# Antibody mutations against a Macrococcus helix-turn-helix regulator

The starting design is an antibody Fv set against the helices and adjoining loops of a helix-turn-helix transcriptional regulator from Macrococcus. All structures and binding changes described here are computational predictions, not experimental observations.

Target: MDLIKPPNLKLKQYMIEHDIKQKELAKVLGITQSLFSQKINENRSTFSLEEVRLLCAYLGLNMHEYFFEENVPKLGLKIKED

Starting Fv: VH: QVQLVQSGAEVKKPGSSVKVSCKASGYSITYSNIHWVRQAPGQGLEWMGWIFPYNDLIQYNEKFKGRVTITADKSTSTAYMELSSLRSEDTAVYYCARYHNPPLYWGQGTTVTVSS VL: DIQMTQSPSSLSASVGDRVTITCKASQNLRRRLAWYQQKPGKAPKSLISSATSLQSGVPSRFSGSGSGTDFTLTISSLQPEDFATYFCQQDVGKKWTFGQGTKVEIK

The predicted pose of the binder on its target:
């Protein structure tokens, strides 16, 4: 079954796991929480490359892993760890 | 290789101020979350605050609010921590630390001694 | 503020021993906990991030476990270079607090 992939799923999962709020990250980017929500959901807006760079720098994330490898496995599939 | 190089040791009298610098070698601090942490002799680590130089977001530990000022100069890739109204209890090693993908990078530390 | 309490405050151990250090938080951290090693006169060194993630270049004898309020650092077979002080640190809201430290000494 091919699901419509949620935008920025890996970032969203990271935020949930570490209890990081959209409000915090909106402040880092200098934007409103509403605009952040639009960007993270790709609702007529996307993160710019500079915004991706800022998020990854602030959070200590690998940019390629979180923003350029967006093919997250389908629900119910298990990926063997390293 | 990225390094954080801090200013040299200082001896200060009570009531004065100290300003410690933390320069990023070979990397701009613009996109870095820079923390300041201190450690009194024989004691644990105590967080003082952070700055995100891109837009000057700053957070202080409430214990030091009013006495600590954290700034950054993006053009020189240097962060600063100034502590005022020094007391003997402020004698410590002061570290800067850059949060950039684990592991966290630490400066070498700056010893500040406050004595009469 | 989130209070971090480590146990024990110090311990004596021999090379080859299994060492466990615990850290308790006054509130739920989820997984926002790190472990550091510090030797005298040196800056702290990162060992573990996000409760369980071993940092690059850290020997595999180090491991972290736990989530929520109870966390453990384990050294499976203590080596001579592991005699140091260990700290836990929480990173919720970027407001760091540290445990008081655990000094691991030669028996």
């Amino acid at each position: 079954m091919d699901l419509i992939k949620p935008p920025n799923l890996k970032l969203k999962q990271y935020m949930i796991e570490h209890d990081i709020k959209q409000k915090e990250l909106a402040k880092v980017l200098g934007i409103t929480q509403s605009l952040f929500s639009q960007k993270i959901n790709e609702n007529r807006s996307t993160f710019s490359l500079e915004e991706v760079r800022l998020l990854c720098a602030y959070l200590g994330l690998n940019m390629h892993e979180y923003f350029f490898e967006e093919n997250v496995p389908k629900l119910g599939l298990k990926i063997k760890e390293d | 290789q990225v390094q954080l190089v801090q200013s040299g040791a200082e001896v200060k009298k009570p009531g004065s101020s100290v300003k410690v610098s933390c320069k990023a070698s070979g990397y701009s601090i613009t996109y870095s979350n820079i923390h300041w942490v201190r450690q009194a002799p024989g004691q644990g680590l105590e967080w003082m605050g952070w700055i995100f130089p891109y837009n000057d977001l700053i957070q202080y530990n409430e214990k030091f609010k009013g006495r600590v000022t954290i700034t950054a100069d993006k053009s020189t890739s240097t962060a600063y921590m100034e502590l005022s109204s020094l007391r003997s209890e402020d004698t410590a090693v002061y570290y800067c630390a850059r949060y950039h993908n684990p592991p966290l990078y630490w400066g070498q530390g700056t010893t500040v001694t406050v004595s009469s | 503020d989130i209070q971090m309490t480590q146990s024990p405050s110090s311990l004596s151990a021999s090379v080859g021993d299994r060492v466990t250090i615990t850290c308790k938080a006054s509130q739920n951290l989820r997984r926002r906990l790190a472990w550091y090693q510090q030797k005298p006169g040196k800056a702290p060194k990162s060992l573990i991030s996000s409760a369980t993630s071993l940092q690059s270049g850290v020997p595999s004898r180090f491991s972290g476990s736990g989530s929520g309020t109870d966390f453990t650092l384990t050294i499976s077979s203590l080596q001579p270079e592991d005699f140091a002080t260990y700290f836990c640190q929480q990173d919720v809201g970027k407001k760091w607090t540290f445990g008081q430290g655990t000094k691991v000494e030669i028996k």

Numbering runs sequentially along each chain, without an antibody scheme. Heavy Y31, F52, Y54 and L57 cover a largely hydrophobic target surface around V28, L54 and Y58, while heavy Y99 rests on target L59 and G60. Light R30, R31 and R32 meet the target stretch from I16 to I20, with light R31 forming a salt bridge to E17. Light K94 lies against target Y58.

Each design is compared with the reference, the best design up to that point.

## 1. Light R32N

Light R32N, in CDR-L1, outperforms the starting design in silico. The arginine packed on target H18 and I20 and hydrogen-bonded to the H18 backbone; asparagine keeps only the H18 packing. The pose shifts, light G93 gains a main-chain hydrogen bond with target H18, and heavy Y54 leaves target E50. The shorter side chain probably lets CDR-L3 settle against the target. This becomes the reference.

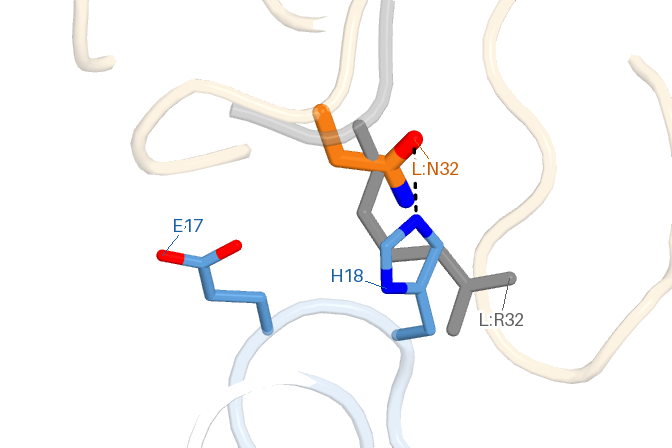
Light R32N near target E17 and H18, with the old binder overlaid on the new pose, the old side chain gray, the new one orange and target residues blue. In every panel, a dashed line is a polar contact in that particular model; a bond that most other predictions lack is treated as absent in the text.

## 2. Light K95P

With light K95P, the design underperforms in silico. Neither residue makes a steady target contact, yet light G93 loses its bond to target H18 and light K94 comes off target I20 and Y58. Proline restricts the backbone and may distort this part of CDR-L3.

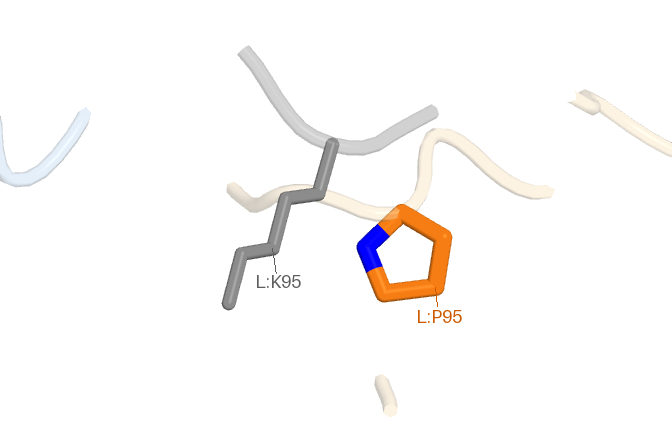
Light K95P, with no target residue near enough to draw.

## 3. Light R30L/V92Y

Light R30L/V92Y underperforms the reference in silico. Both positions keep their packing partners, target E17 and D19 respectively. Heavy Y54 regains its bond to target E50, but the bond from light G93 to target H18 disappears, along with light K94's packing on target I20. This pair alone cannot say which mutation is responsible.

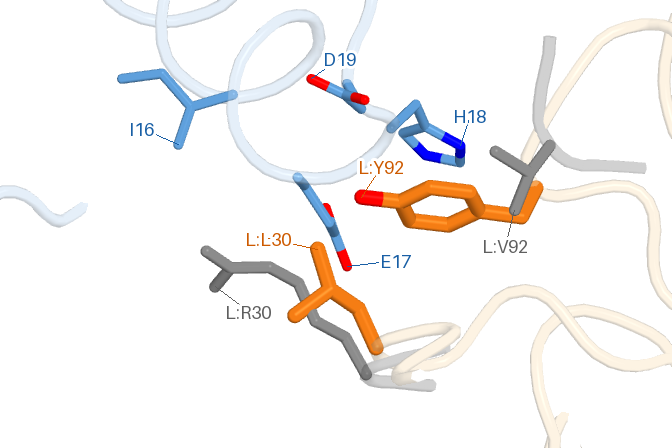
Light R30L/V92Y beside target I16, E17, H18 and D19, with the old binder overlaid on the new pose.

## 4. Light V92Y

On its own, light V92Y also underperforms in silico. Tyrosine adds a hydrogen bond to target D19, where valine only packed, but light G93 and K94 suffer the same losses as before. The ring seems to displace its neighbors, which could account for the previous result too.

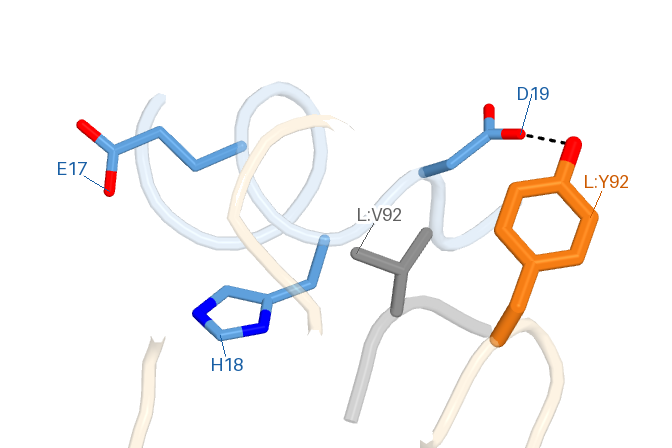
Light V92Y with target E17, H18 and D19.

## 5. Light K94L

Light K94L performs on a par with the reference in silico. Leucine still packs on target Y58 but gives up lysine's contact with target I20 and its bond to the Y58 backbone, while heavy Y99 gains a bond to target Y14. Aliphatic packing may matter more here than charge. The reference keeps lysine.

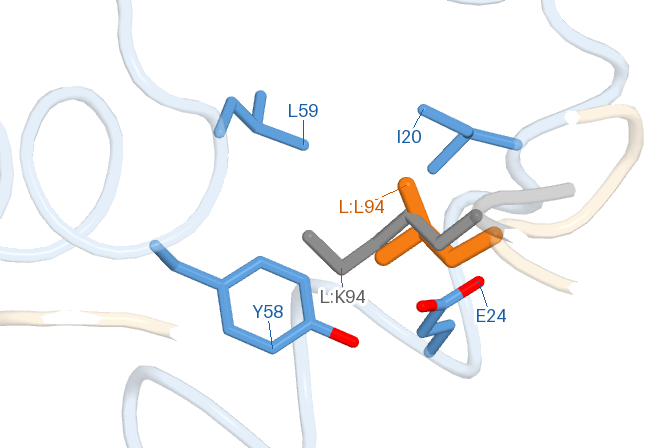
Light K94L among target I20, E24, Y58 and L59.

## 6. Light K94W

Light K94W underperforms by a wide margin in silico. The complex has no dependable pose, so the new contacts cannot be read. Since leucine is tolerated, the likely problem is fitting a broad, rigid indole beside target I20 and Y58.

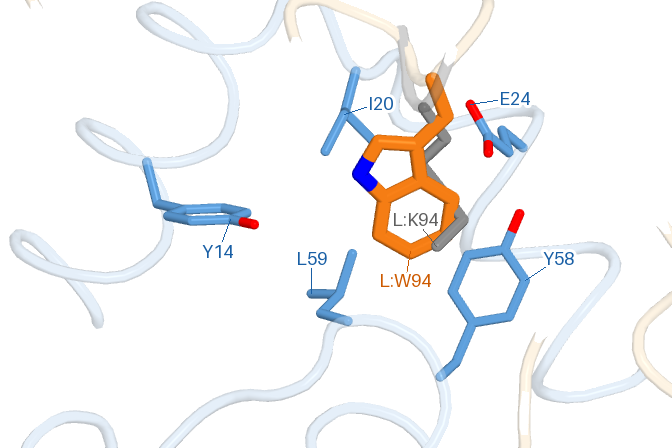
Light K94W with target Y14, I20, E24, Y58 and L59.

## 7. Light V92N/K94S

The double mutant light V92N/K94S severely underperforms in silico. No convincing binding mode emerges. Small polar residues replace side chains that packed on target D19, I20 and Y58, so lost nonpolar surface is a plausible cause, though the two effects cannot be separated.

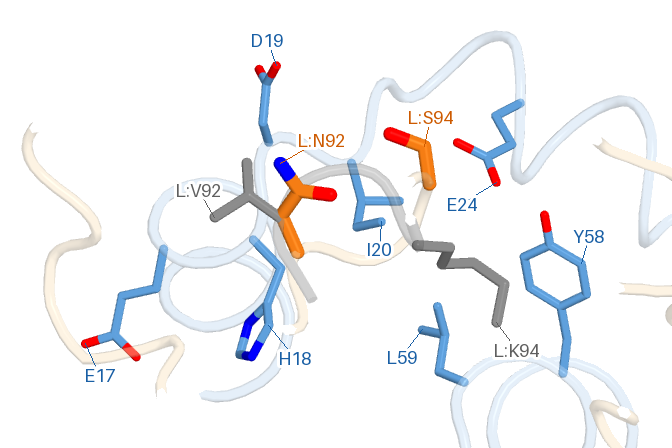
Light V92N/K94S overlaid on the earlier pose, near target E17 to I20, E24, Y58 and L59.

## 8. Heavy Y31R and light G93P

Combining heavy Y31R with light G93P gives a design that underperforms in silico. In CDR-H1, arginine trades packing on target L54 for a salt bridge to target E50. The proline packs on target I20 and L59, but it has no amide hydrogen, and glycine's main-chain bond with target H18 is gone. Light K94 gains a salt bridge to target E24 as light R31 loses its own to target E17. Either mutation could carry the cost.

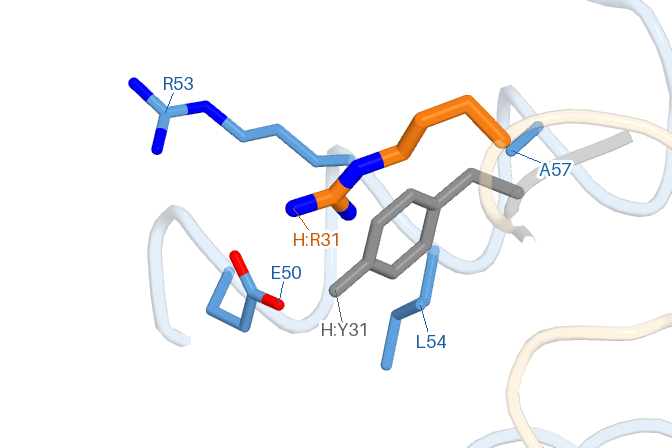
Heavy Y31R with target E50, R53, L54 and A57.

## 9. Heavy P102Q and light R30L

Heavy P102Q with light R30L outperforms the reference in silico. In CDR-H3, proline only grazed target G60, whereas glutamine makes a main-chain hydrogen bond with it. Light L30 packs on target E17 as the arginine did. Freeing a backbone amide is an attractive explanation, but neither mutation is tested alone. Both are carried forward.

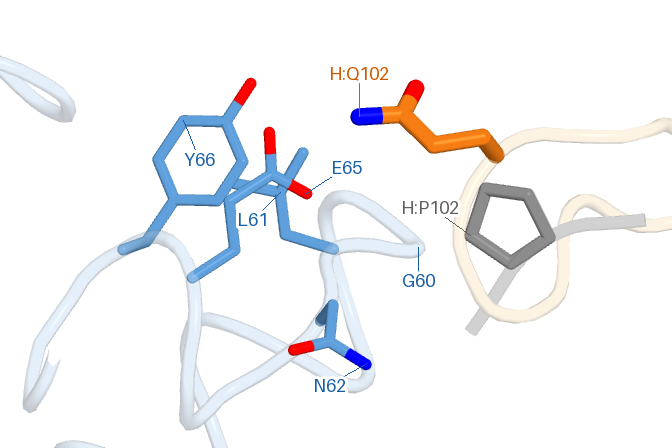
Heavy P102Q beside target G60, L61, N62, E65 and Y66.

## 10. Light R31T/N32H

Light R31T/N32H underperforms heavily in silico. The Fv can no longer be placed reliably. Threonine cannot reproduce the salt bridge to target E17, and histidine may be too bulky where asparagine bonded to the target E17 backbone and packed on H18. Their separate contributions are unknown.

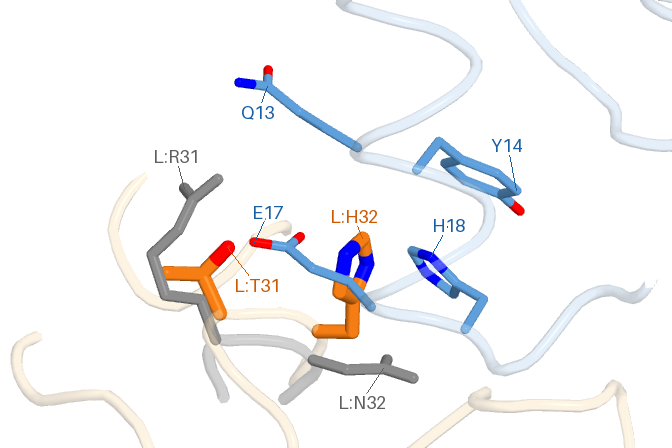
Light R31T/N32H overlaid on the earlier pose, with target Q13, Y14, E17 and H18.

## 11. Heavy N101L and light L30I

The design carrying heavy N101L and light L30I underperforms in silico. Asparagine packed on target N62 and made a main-chain bond with G60; leucine merely brushes target L61 and N62, and heavy Q102 loses its G60 bond too. Light I30 still packs on target E17. The contacts suggest a disturbed CDR-H3, without isolating the cause.

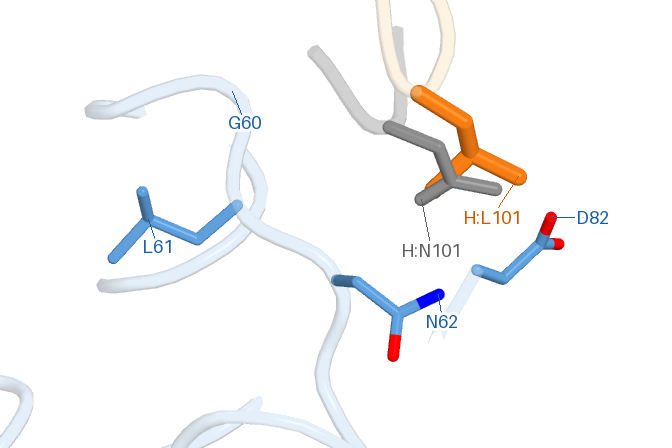
Heavy N101L near target G60, L61, N62 and D82.

## 12. Light G93D

In silico, light G93D greatly underperforms the reference. The main-chain bond with target H18 is lost, and the new carboxylate sits near the like-charged target E24. The pose shifts, pulling heavy N101 off target G60 and N62. Repulsion and the loss of glycine's conformational freedom probably both contribute.

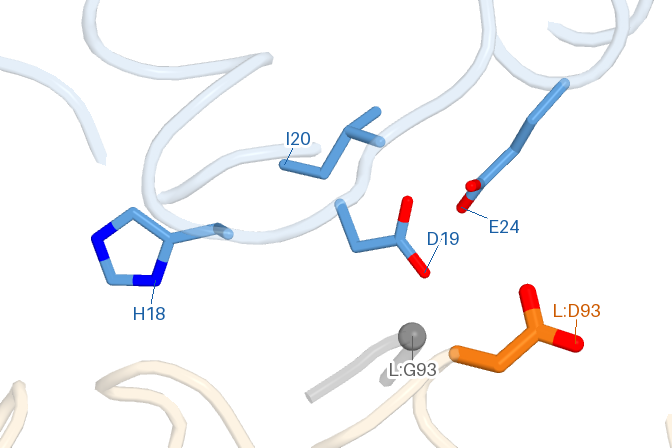
Light G93D with target H18, D19, I20 and E24.

## 13. Heavy F52E/N101A

Heavy F52E/N101A underperforms drastically in silico. Its placement is too uncertain to interpret. In CDR-H2, a charge replaces the ring that covered target L54, A57 and Y58, and burying it would be costly. Alanine also removes the side chain that met target N62, so either change may be responsible.

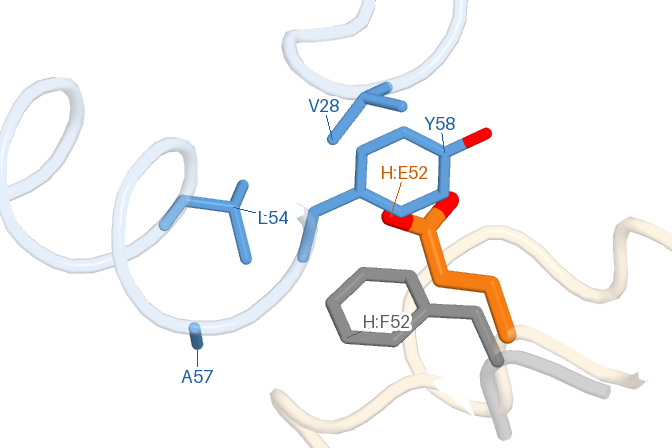
Heavy F52E overlaid on the earlier pose, facing target V28, L54, A57 and Y58.

## 14. Heavy D56G/Q102N

With heavy D56G/Q102N, the design outperforms the reference in silico. Heavy N102 keeps the main-chain bond with target G60 and adds hydrogen bonds to the target N62 backbone and to E65, suggesting that the shorter amide fits this polar edge better. Heavy position 56 has no steady contact either way, although neighboring heavy N55 loses its bond to target V28. Glycine could still help by relaxing CDR-H2, so the credit stays with the pair, which enters the reference.

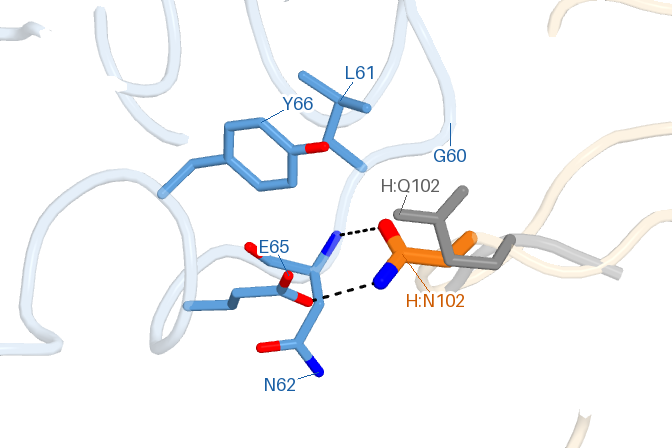
Heavy Q102N beside target G60, L61, N62, E65 and Y66.

## 15. Heavy N33Y

Heavy N33Y underperforms substantially in silico. Tyrosine packs on target A57 and Y58, which asparagine hardly reached, but the pose moves. Heavy F52 leaves target Y58, heavy L57 leaves target K27, and heavy N101 loses its bond with target G60. The ring apparently acts as a wedge, and renewed contact between heavy Y54 and target E50 does not compensate.

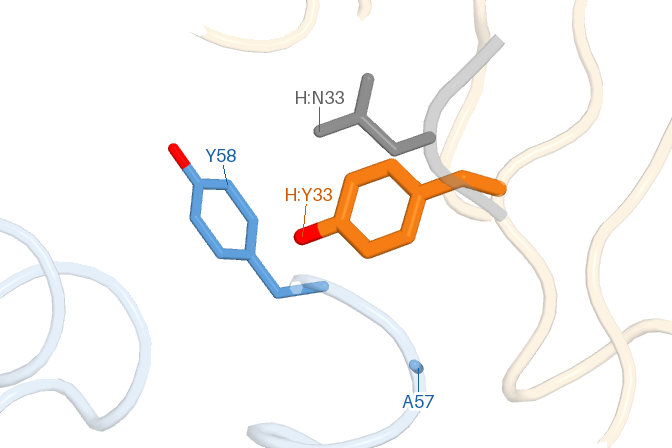
Heavy N33Y against target A57 and Y58.

## 16. Heavy Y99W and light R31F

Together, heavy Y99W and light R31F strongly underperform in silico. There is no trustworthy pose to inspect. Tryptophan may crowd target G60, where tyrosine packed, and phenylalanine cannot form the salt bridge to target E17. Neither effect is isolated.

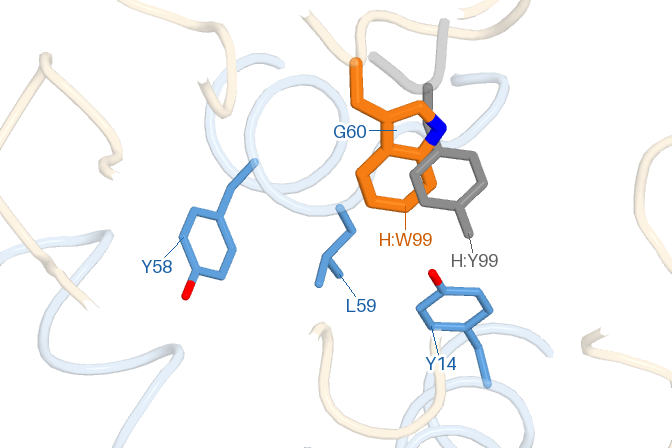
Heavy Y99W with target Y14, Y58, L59 and G60.

## What the target wants

Design 14 is the best overall. It carries heavy D56G/P102N and light R30L/R32N, has a confidently modelled interface, and far outperforms the starting design in silico.

Final Fv: VH: QVQLVQSGAEVKKPGSSVKVSCKASGYSITYSNIHWVRQAPGQGLEWMGWIFPYNGLIQYNEKFKGRVTITADKSTSTAYMELSSLRSEDTAVYYCARYHNNPLYWGQGTTVTVSS VL: DIQMTQSPSSLSASVGDRVTITCKASQNLLRNLAWYQQKPGKAPKSLISSATSLQSGVPSRFSGSGSGTDFTLTISSLQPEDFATYFCQQDVGKKWTFGQGTKVEIK

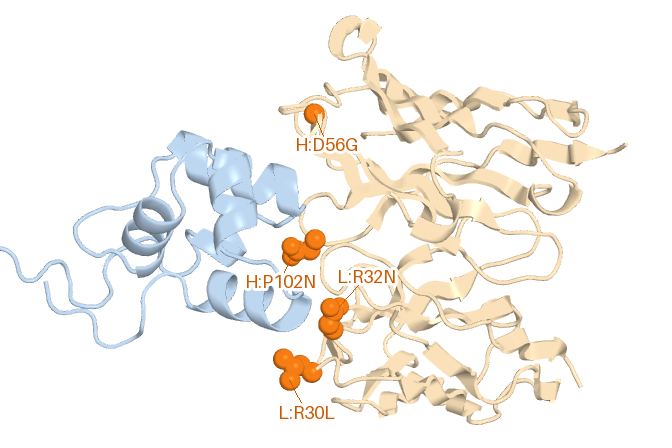
The final complex, with the target pale blue, the binder pale orange and side chains that differ from the start as orange spheres.

The predictions favor aromatic cover over target L54, A57 and Y58, supplied by heavy Y31, W50, F52 and Y54, with heavy Y99 resting on target G60. Along target G60, N62 and E65, they favor small amides at heavy 101 and 102, whose backbones pair with G60.

Around target E17 and H18, the preferred arrangement is asparagine at light 32, glycine at light 93 and probably a positive charge at light 31, though that arginine is only ever replaced alongside another mutation. Light 94 accepts lysine or leucine against target Y58.

The predictions disfavor large rings at heavy 33, light 92 and light 94, proline at light 95, and an acid at light 93 near target E24. Above all, they favor preserving the main-chain bonds to target H18 and G60: every posed design that loses them underperforms, even when it gains contacts elsewhere.